# A nanobody against human group IID secretory phospholipase A2

The target was human group IID secretory phospholipase A2, a secreted enzyme that hydrolyses phospholipids. The site spanned helices and loops, with exposed hydrophobic side chains flanked by charged ones. Every structure and binding outcome described here was computed, and none was measured.

Target sequence: GILNLNKMVKQVTGKMPILSYWPYGCHCGLGGRGQPKDATDWCCQTHDCCYDHLKTQGCSIYKDYYRYNFSQGNIHCSDKGSWCEQQLCACDKEVAFCLKRNLDTYQKRLRFYWRPHCRGQTPGC

Starting nanobody sequence: QLQLVESGGGLVQAGGSMRLSCAASRNIIGLLMGWHRQAPGKQRELVAKIFDTDTDYADSVKGRFTISRDNTKNTVYLQMNSLKVEDTAVYYCAAANIITREYYWGQGTQVTVSS

Predicted structure:
Amino acid sequence: GILNLNKMVKQVTGKMPILSYWPYGCHCGLGGRGQPKDATDWCCQTHDCCYDHLKTQGCSIYKDYYRYNFSQGNIHCSDKGSWCEQQLCACDKEVAFCLKRNLDTYQKRLRFYWRPHCRGQTPGC
Amino acid sequence: QLQLVESGGGLVQAGGSMRLSCAASRNIIGLLMGWHRQAPGKQRELVAKIFDTDTDYADSVKGRFTISRDNTKNTVYLQMNSLKVEDTAVYYCAAANIITREYYWGQGTQVTVSS
């Protein structure tokens, strides 16, 4: 759920999502459309696709809560939860590390970037 | 469906203050709420946002505008102080669910700051 995502991103990137990623570019924090603006925005487009896949598999991505450990800079998703919980944890782990890998190209000007500025063809999944 | 209705806009002299309200048709707990504005001939811009108790502001309004919420009234507020002519715009309330990526706009309220 939102609490899992918020905590994990903060742990991995050191940034609060409300300040840095909600919203960012065309795909982070809001319903995505248009061409992603940069690598950080692409992380979010991929995460949107990950969530969309889980929805097609019958997962309740809004309500599902998963457990994980964060130690020595790594995320370890629990293998004790349902398939949906494990896959949701994997989606969130991937975006958290993708965002971290792309901190060097993060653009402050995109942190208040909202939907009307997003143009071009929306990438497929 | 979530409906958002702005009120409180109007004419104000530069240096003055104004408070906008955004009434939601149902519960806003767990939503990212924001205020946007669109000046004539300009693109719409986000000026303030709130999630739970956390807030952030565009540089152009920081220190002058304050966003707040009253969950018991399903209402978000924008307190605007030290208004400038360049703050003249239609102000829109917006709500977003970050997980479902659902997004809602109000109809807007005009704010006109005269010199």
């Amino acid at each position: 759920g939102i609490l899992n995502l918020n905590k994990m991103v903060k742990q991995v990137t050191g940034k609060m999502p409300i300040l840095s990623y909600w919203p960012y570019g065309c795909h982070c924090g809001l319903g995505g459309r248009g061409q992603p603006k940069d690598a950080t925005d692409w992380c979010c487009q991929t995460h949107d696709c990950c969530y969309d896949h889980l929805k097609t598999q019958g997962c309740s991505i809004y309500k599902d809560y998963y457990r994980y450990n964060f130690s020595q800079g790594n995320i370890h998703c629990s293998d004790k939860g349902s398939w949906c919980e494990q896959q949701l944890c994997a989606c969130d782990k991937e975006v958290a590390f993708c965002l971290k890998r792309n901190l060097d190209t993060y653009q402050k000007r995109l942190r208040f970037y909202w939907r009307p500025h997003c143009r071009g063809q929306t990438p497929g999944c | 469906q979530l409906q958002l209705v702005e009120s409180g806009g109007g004419l104000v002299q530069a240096g003055g203050s104004m408070r906008l309200s955004c009434a939601a048709s149902r519960n806003i707990i767990g939503l990212l709420m924001g205020w946007h504005r669109q000046a004539p001939g300009k693109q719409r811009e986000l000026v303030a946002k709130i999630f739970d108790t956390d807030t952030d502001y565009a540089d152009s309004v920081k220190g002058r505008f304050t966003i707040s919420r009253d969950n018991t009234k399903n209402t978000v507020y924008l307190q605007m102080n030290s208004l400038k002519v360049e703050d003249t715009a239609v102000y829109y309330c917006a709500a977003a669910n970050i997980i479902t990526r659902e997004y809602y706009w109000g109809q807007g309220t005009q704010v006109t700051v005269s010199s």

Residues were numbered sequentially along each chain, without an antibody numbering scheme. At the start, the binder's CDR1 loop touched target Trp22, CDR2 lay against target Ile18, Leu19, Arg111 and Phe112, and CDR3 reached target Ile2, Leu30 and Asp48. The framework also met the target, notably at Phe112 and Trp114. A script made each variant from the template, meaning the best design up to that point.

## CDR3 and the target surface around Leu30

The first variant changed binder Ala96 to Gly and Arg101 to Ala. Ala96 had grazed target Leu30, while Arg101 had rested on target Leu30 and Gly31 and formed salt bridges with Asp48 and Asp52, close to the like-charged Lys55. Against the template, the pair probably lost on predicted binding, though with some doubt. Ala101 kept only target Gly31, and the binder shifted, breaking the salt bridge from its Asp56 to target Arg111. Lost charge pairing or a looser loop could have been responsible.

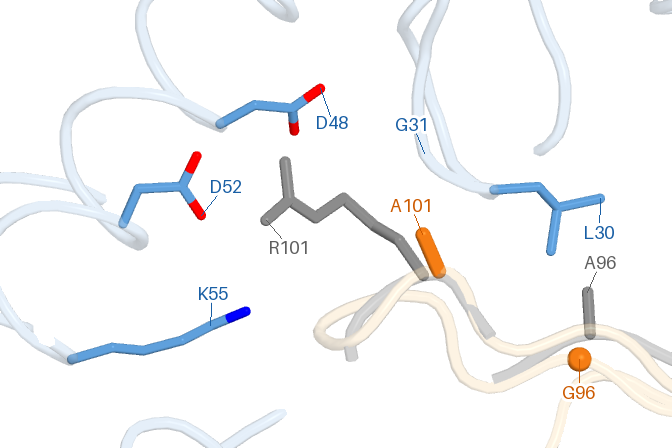
Binder Ala96 to Gly and Arg101 to Ala, with old side chains gray, new ones orange, and target Leu30, Gly31, Asp48, Asp52 and Lys55 blue. Here and below, any dashes link polar atoms that lie close in one sampled model; the text goes by what most predictions agree on, which may be fewer bonds.

Binder Arg101 to Gly, made alone, removed the same side chain from target Asp48 and Asp52. According to the prediction, this variant bound about as well as the template, which was retained. Gly101 only brushed target Leu30 and Arg115, but the binder settled differently, with its Leu32 on target Pro23 and its Gln43 hydrogen bonded to target Arg109. These contacts may have offset the missing salt bridges.

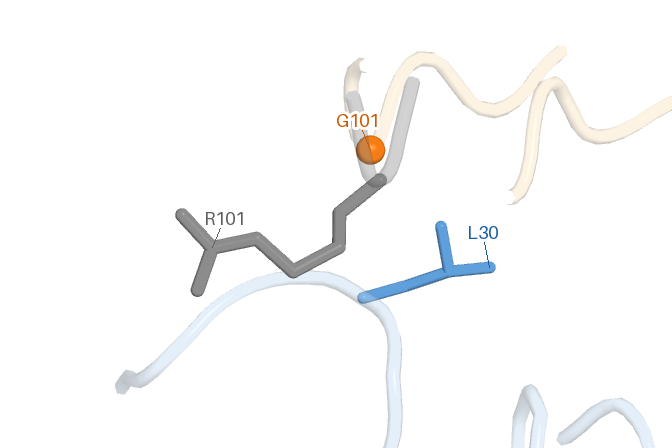
Binder Arg101 to Gly near target Leu30, with the old binder overlaid on the new pose.

Binder Glu102 to Lys came with Tyr103 to Asp. Glu102 had made no steady contact, and Tyr103 had leaned on target Leu30. As far as predicted binding went, the pair was beneficial, and it became the template. Lys102 also lacked a steady partner, while Asp103 lightly touched target Leu30, Trp114 and Arg115. Elsewhere, binder Lys49 gained a hydrogen bond to the backbone of target Arg111. An acid may have suited the neighbourhood of target Arg115, but this variant could not separate the two changes.

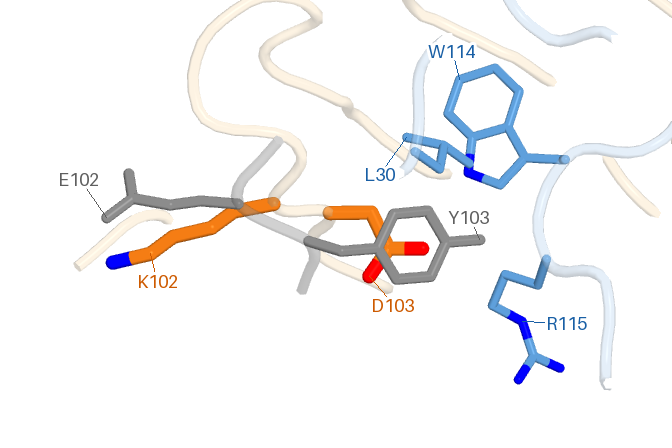
Binder Glu102 to Lys and Tyr103 to Asp, with target Leu30, Trp114 and Arg115.

Binder Asp103 to Tyr replaced the acid near target Arg115 while keeping Lys102. Upon this change, the complex was predicted to form less readily. The ring returned to target Leu30, but binder Leu46 left target Trp114 and binder Lys49 left target Leu19. This isolated a benefit of Asp103, plausibly from its charge or smaller size.

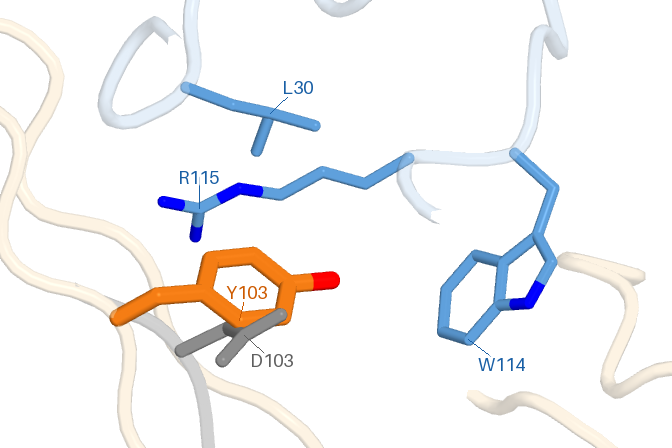
Binder Asp103 to Tyr beside target Leu30, Trp114 and Arg115.

## The CDR2 and CDR3 contact patches

Binder Asp54 to Leu altered a CDR2 residue that lay against target Leu19. Against the template, it likely tied on predicted binding and was not kept. Leu54 met target Met16 and Ile18, while binder Lys49 traded its backbone partner at target Arg111 for Ile18. The gains and losses appeared to cancel.

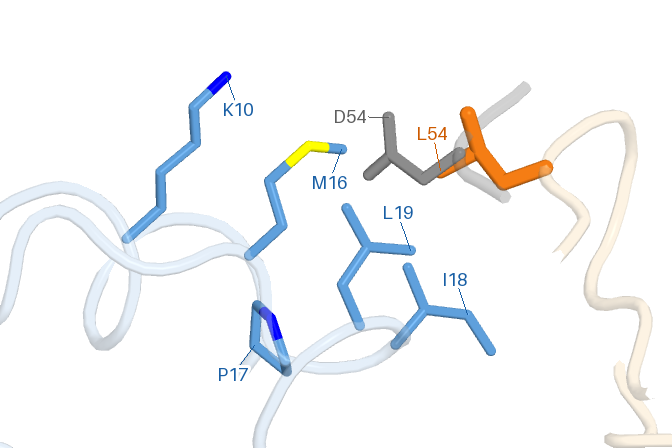
Binder Asp54 to Leu near target Met16, Ile18 and Leu19.

Binder Ala96 to Gly was next paired with Arg101 to Phe. In this template, Ala96 touched target Trp114, and Arg101 still paired with target Asp48 and Asp52. According to the prediction, the variant bound far worse. In a shifted pose, Phe101 contacted target Leu30, Gly31, Asp48 and Tyr51 and made a backbone hydrogen bond with Gly31. Setting an uncharged ring against an acid may have been costly, as may the flexibility of glycine.

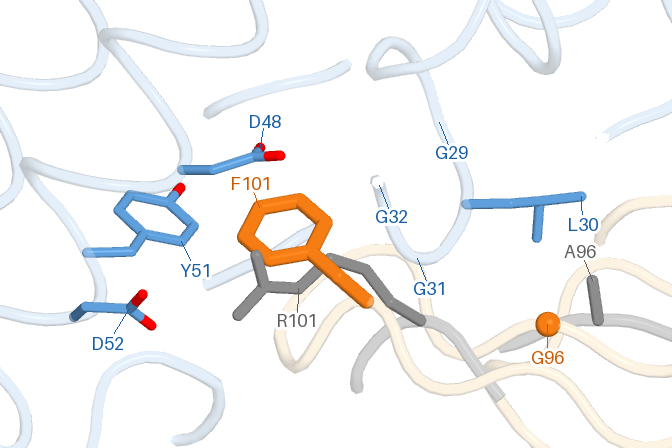
Binder Ala96 to Gly and Arg101 to Phe, with target Leu30, Gly31, Asp48, Tyr51 and Asp52.

Another variant combined binder Lys102 to Arg with Asp103 to Tyr. Lys102 had no steady partner, and Asp103 skimmed target Leu30, Trp114 and Arg115. For modelled binding, the combination was detrimental. Arg102 found no steady partner either, and Tyr103 hydrogen bonded to target Arg115. Binder Leu46 and Lys49 again lost their contacts with target Trp114 and Leu19, suggesting that tyrosine here unsettled other parts of the interface.

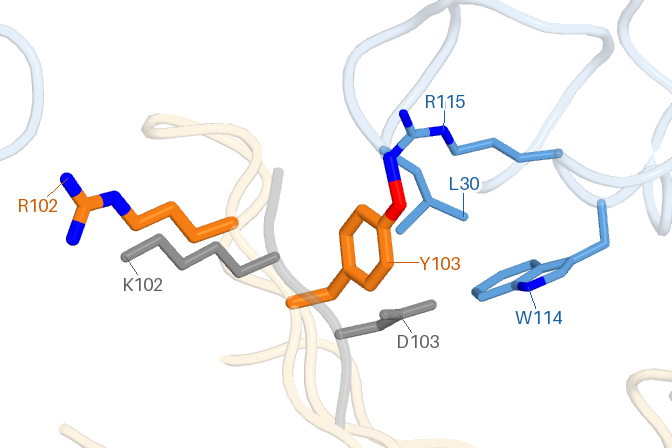
Binder Lys102 to Arg and Asp103 to Tyr, with target Leu30, Trp114 and Arg115.

Binder Ala96 to Ile and Arg101 to Leu put branched hydrophobic side chains where the old ones had met target Trp114 and the Asp48 and Asp52 pair, respectively. Upon these changes, the complex was predicted to form far less readily. No reliable arrangement of the two proteins emerged, so contacts could not explain the result.

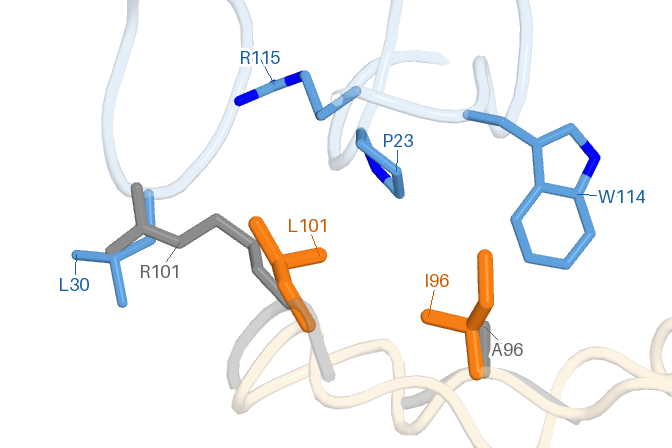
Binder Ala96 to Ile and Arg101 to Leu, with target Pro23, Leu30, Trp114 and Arg115 and the old binder overlaid on the new pose.

Binder Asp54 to Leu returned alongside Arg101 to Lys. Asp54 had touched target Leu19, and Arg101 had bridged target Asp48 and Asp52. Against the template, the pair lost on predicted binding. Leu54 again met target Met16 and Ile18, while Lys101 kept the salt bridge to target Asp48 but lost Asp52 and Leu30. Since Leu54 alone had been neutral, the lysine was the likelier cause, perhaps because it lacked arginine's reach and broad charged tip.

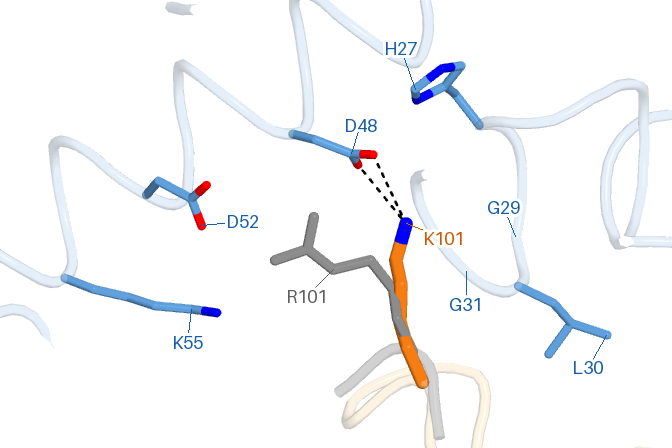
Binder Arg101 to Lys near target Leu30, Gly31, Asp48, Asp52 and Lys55.

## CDR2 opposite target Leu19

Binder Lys49 to Phe replaced a side chain that touched target Leu19 and Phe112 and hydrogen bonded to the backbones of target Leu19 and Arg111. According to the prediction, the variant bound better, and it became the template. Phe49 lay against target Leu19 and Arg111. The binder moved so that its Leu32 and His36 met target Phe112, with His36 also hydrogen bonding to that residue's backbone. Burying a positive charge near target Arg111 may have cost more than the lysine's hydrogen bonds repaid.

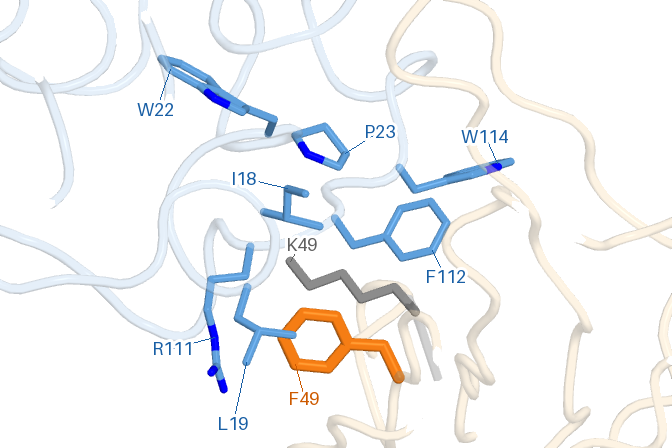
Binder Lys49 to Phe among target Ile18, Leu19, Trp22, Pro23, Arg111 and Phe112.

Binder Asp52 to Glu was combined with Asp54 to Leu. Asp52 had no steady contact, and Asp54 now only grazed target Leu19. As far as computed binding went, the pair was neutral, and the template stayed. Glu52 remained without a partner, and Leu54 merely brushed target Met16, Ile18 and Leu19. Both positions seemed peripheral in this pose.

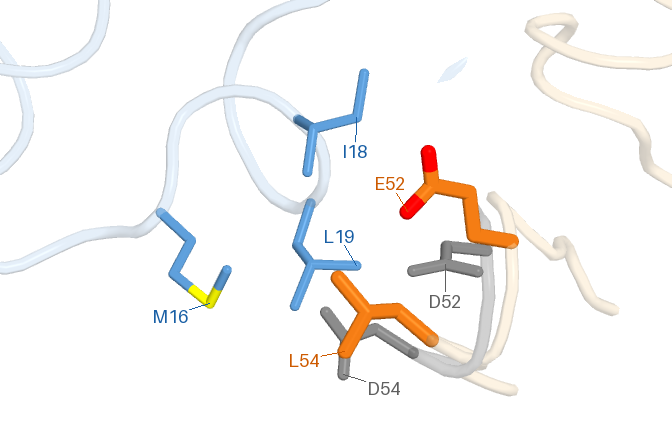
Binder Asp52 to Glu and Asp54 to Leu, with target Met16, Ile18 and Leu19.

Binder Phe49 to Met exchanged the ring against target Leu19 and Arg111 for a flexible, still nonpolar chain. Upon this change, the complex was predicted to form more readily, and Met49 was carried forward. It kept both target partners, and binder Ile98 gained a contact with target Ile2. Methionine may have fitted the space more easily, although its own contacts did not explain the difference.

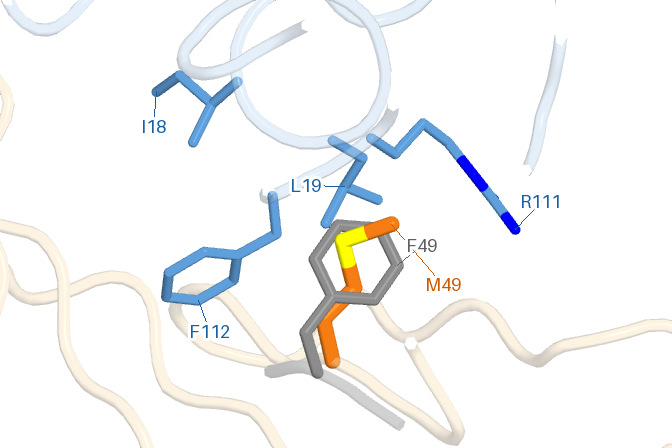
Binder Phe49 to Met beside target Ile18, Leu19, Arg111 and Phe112.

## The hydrophobic face and its rim

Binder Leu32 to Trp enlarged a CDR1 residue that touched target Ile18 and Phe112. Against the template, it lost heavily on predicted binding. Trp32 contacted target Pro23 and Phe112 and hydrogen bonded to the backbone of Ile18, but binder Ile98 came away from target Ile2 and Ile18. The bulky ring probably disrupted the neighbouring hydrophobic fit.

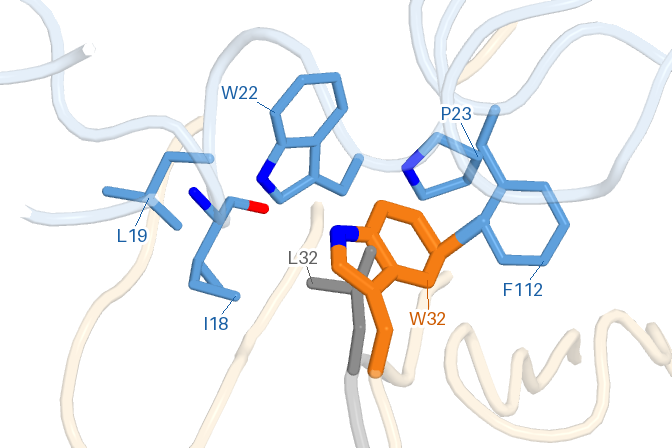
Binder Leu32 to Trp among target Ile18, Leu19, Trp22, Pro23 and Phe112.

Binder Asp54 to Tyr came with Ile98 to Val. Asp54 had touched target Met16, and Ile98 had nestled against target Ile2, Ile18 and Trp22. According to the prediction, the variant bound slightly worse. Tyr54 reached target Met16 and Leu19, and Val98 kept the isoleucine's partners. The shorter valine may have filled its space less well, but neither change was tested alone.

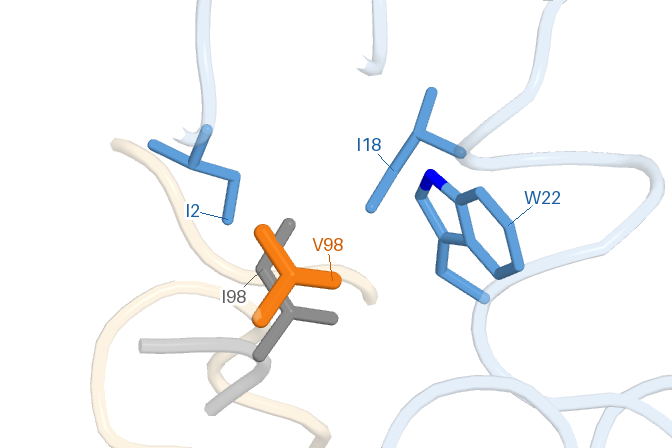
Binder Ile98 to Val against target Ile2, Ile18 and Trp22.

Binder Met49 to Lys was paired with Ala96 to Gly. Met49 had lain against target Leu19 and Arg111, and Ala96 now touched target Pro23 and Phe112. For predicted binding, the pair was strongly detrimental. Lys49 hydrogen bonded to the backbones of target Leu19, Pro23 and Arg111, while Gly96 only skimmed target Leu30. The binder shifted, and its Leu32 and His36 lost target Phe112. This reversal fitted the earlier preference for a nonpolar residue at 49, though losing the alanine's methyl group may also have mattered.

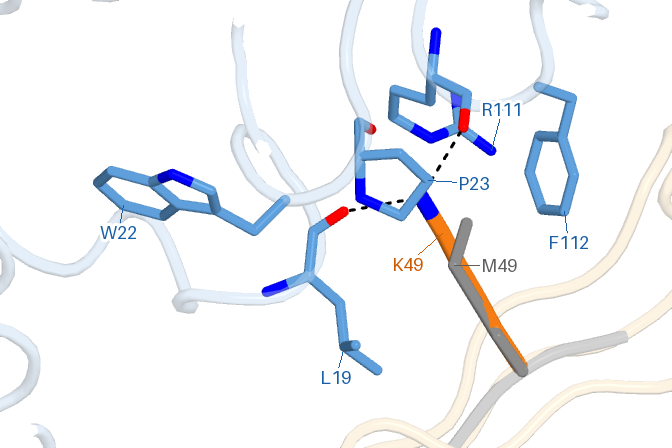
Binder Met49 to Lys, with target Leu19, Trp22, Pro23, Arg111 and Phe112 and the old binder overlaid on the new pose.

Binder Arg101 to Phe was then made alone. The arginine had touched target Leu30 and formed a salt bridge with target Asp48. Upon this change, the modelled complex formed less readily. Phe101 lay against target Trp22, Gly29 and Leu30, while binder Ile98 lost target Ile2 and Trp22. Because glycine had been tolerated at 101 in the starting design, the cost may have come from disturbing Ile98 as well as from losing the salt bridge.

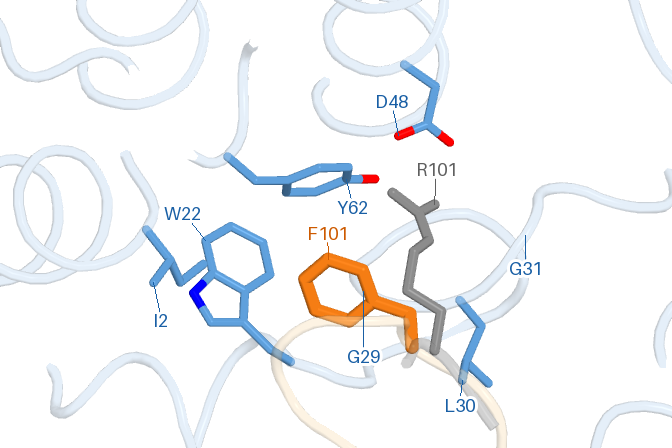
Binder Arg101 to Phe near target Ile2, Trp22, Gly29, Leu30 and Asp48.

Binder Lys102 to Val removed a charge from a residue in glancing contact with target Leu30. Against the template, it likely tied on predicted binding and was not adopted. Val102 touched target Leu30 just as lightly, and binder Asp103 gained a salt bridge to target Arg115 without evident net benefit. The side chain at 102 appeared to matter little.

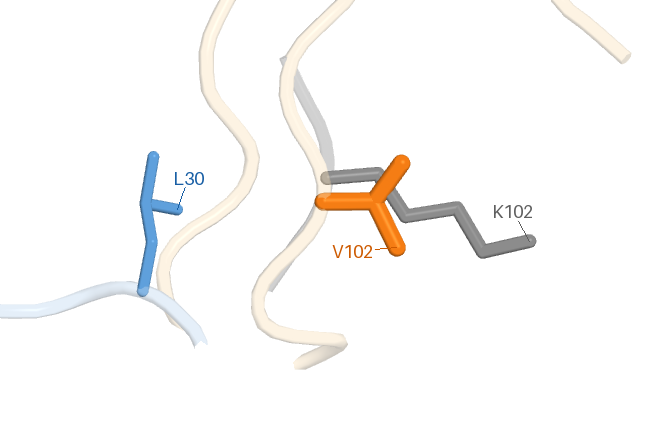
Binder Lys102 to Val beside target Leu30.

## The whole interface

The best design carried Lys49 to Met, Glu102 to Lys and Tyr103 to Asp. It was predicted to bind far better than the starting nanobody, and its interface was modelled with confidence.

Final nanobody sequence: QLQLVESGGGLVQAGGSMRLSCAASRNIIGLLMGWHRQAPGKQRELVAMIFDTDTDYADSVKGRFTISRDNTKNTVYLQMNSLKVEDTAVYYCAAANIITRKDYWGQGTQVTVSS

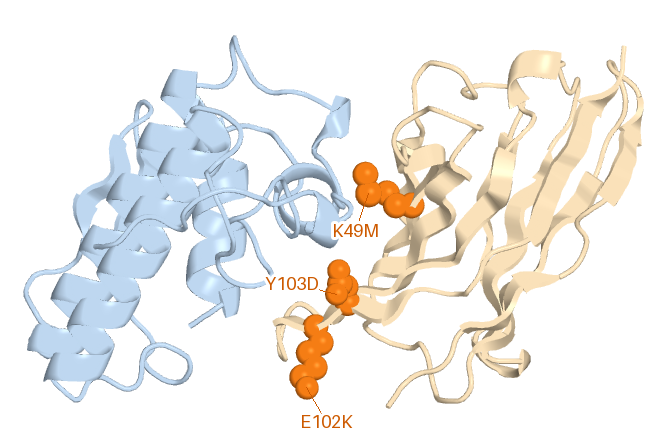
The final complex, with the target pale blue, the binder pale orange, and binder Met49, Lys102 and Asp103 as orange spheres.

The predictions favored a closely fitted nonpolar surface over target Ile18, Leu19, Trp22, Pro23 and Phe112. Binder position 49 did best with methionine, followed by phenylalanine and then lysine, despite the lysine's hydrogen bonds. Binder Leu32, Ala96 and Ile98 completed this surface, although the last two were only changed in pairs. Framework His36 and Leu46 on target Phe112, and Trp105 on target Trp114, supported it but were never varied.

Around that surface, the predictions favored aspartate over tyrosine at binder 103, near target Leu30 and Arg115. At binder 101, nothing surpassed arginine facing target Asp48, though glycine tied in an early, shifted pose. Binder positions 52, 54 and 102 appeared tolerant. The predictions argued against lysine at 49, tryptophan at 32, phenylalanine and probably lysine at 101, and every tested combination that replaced Ala96.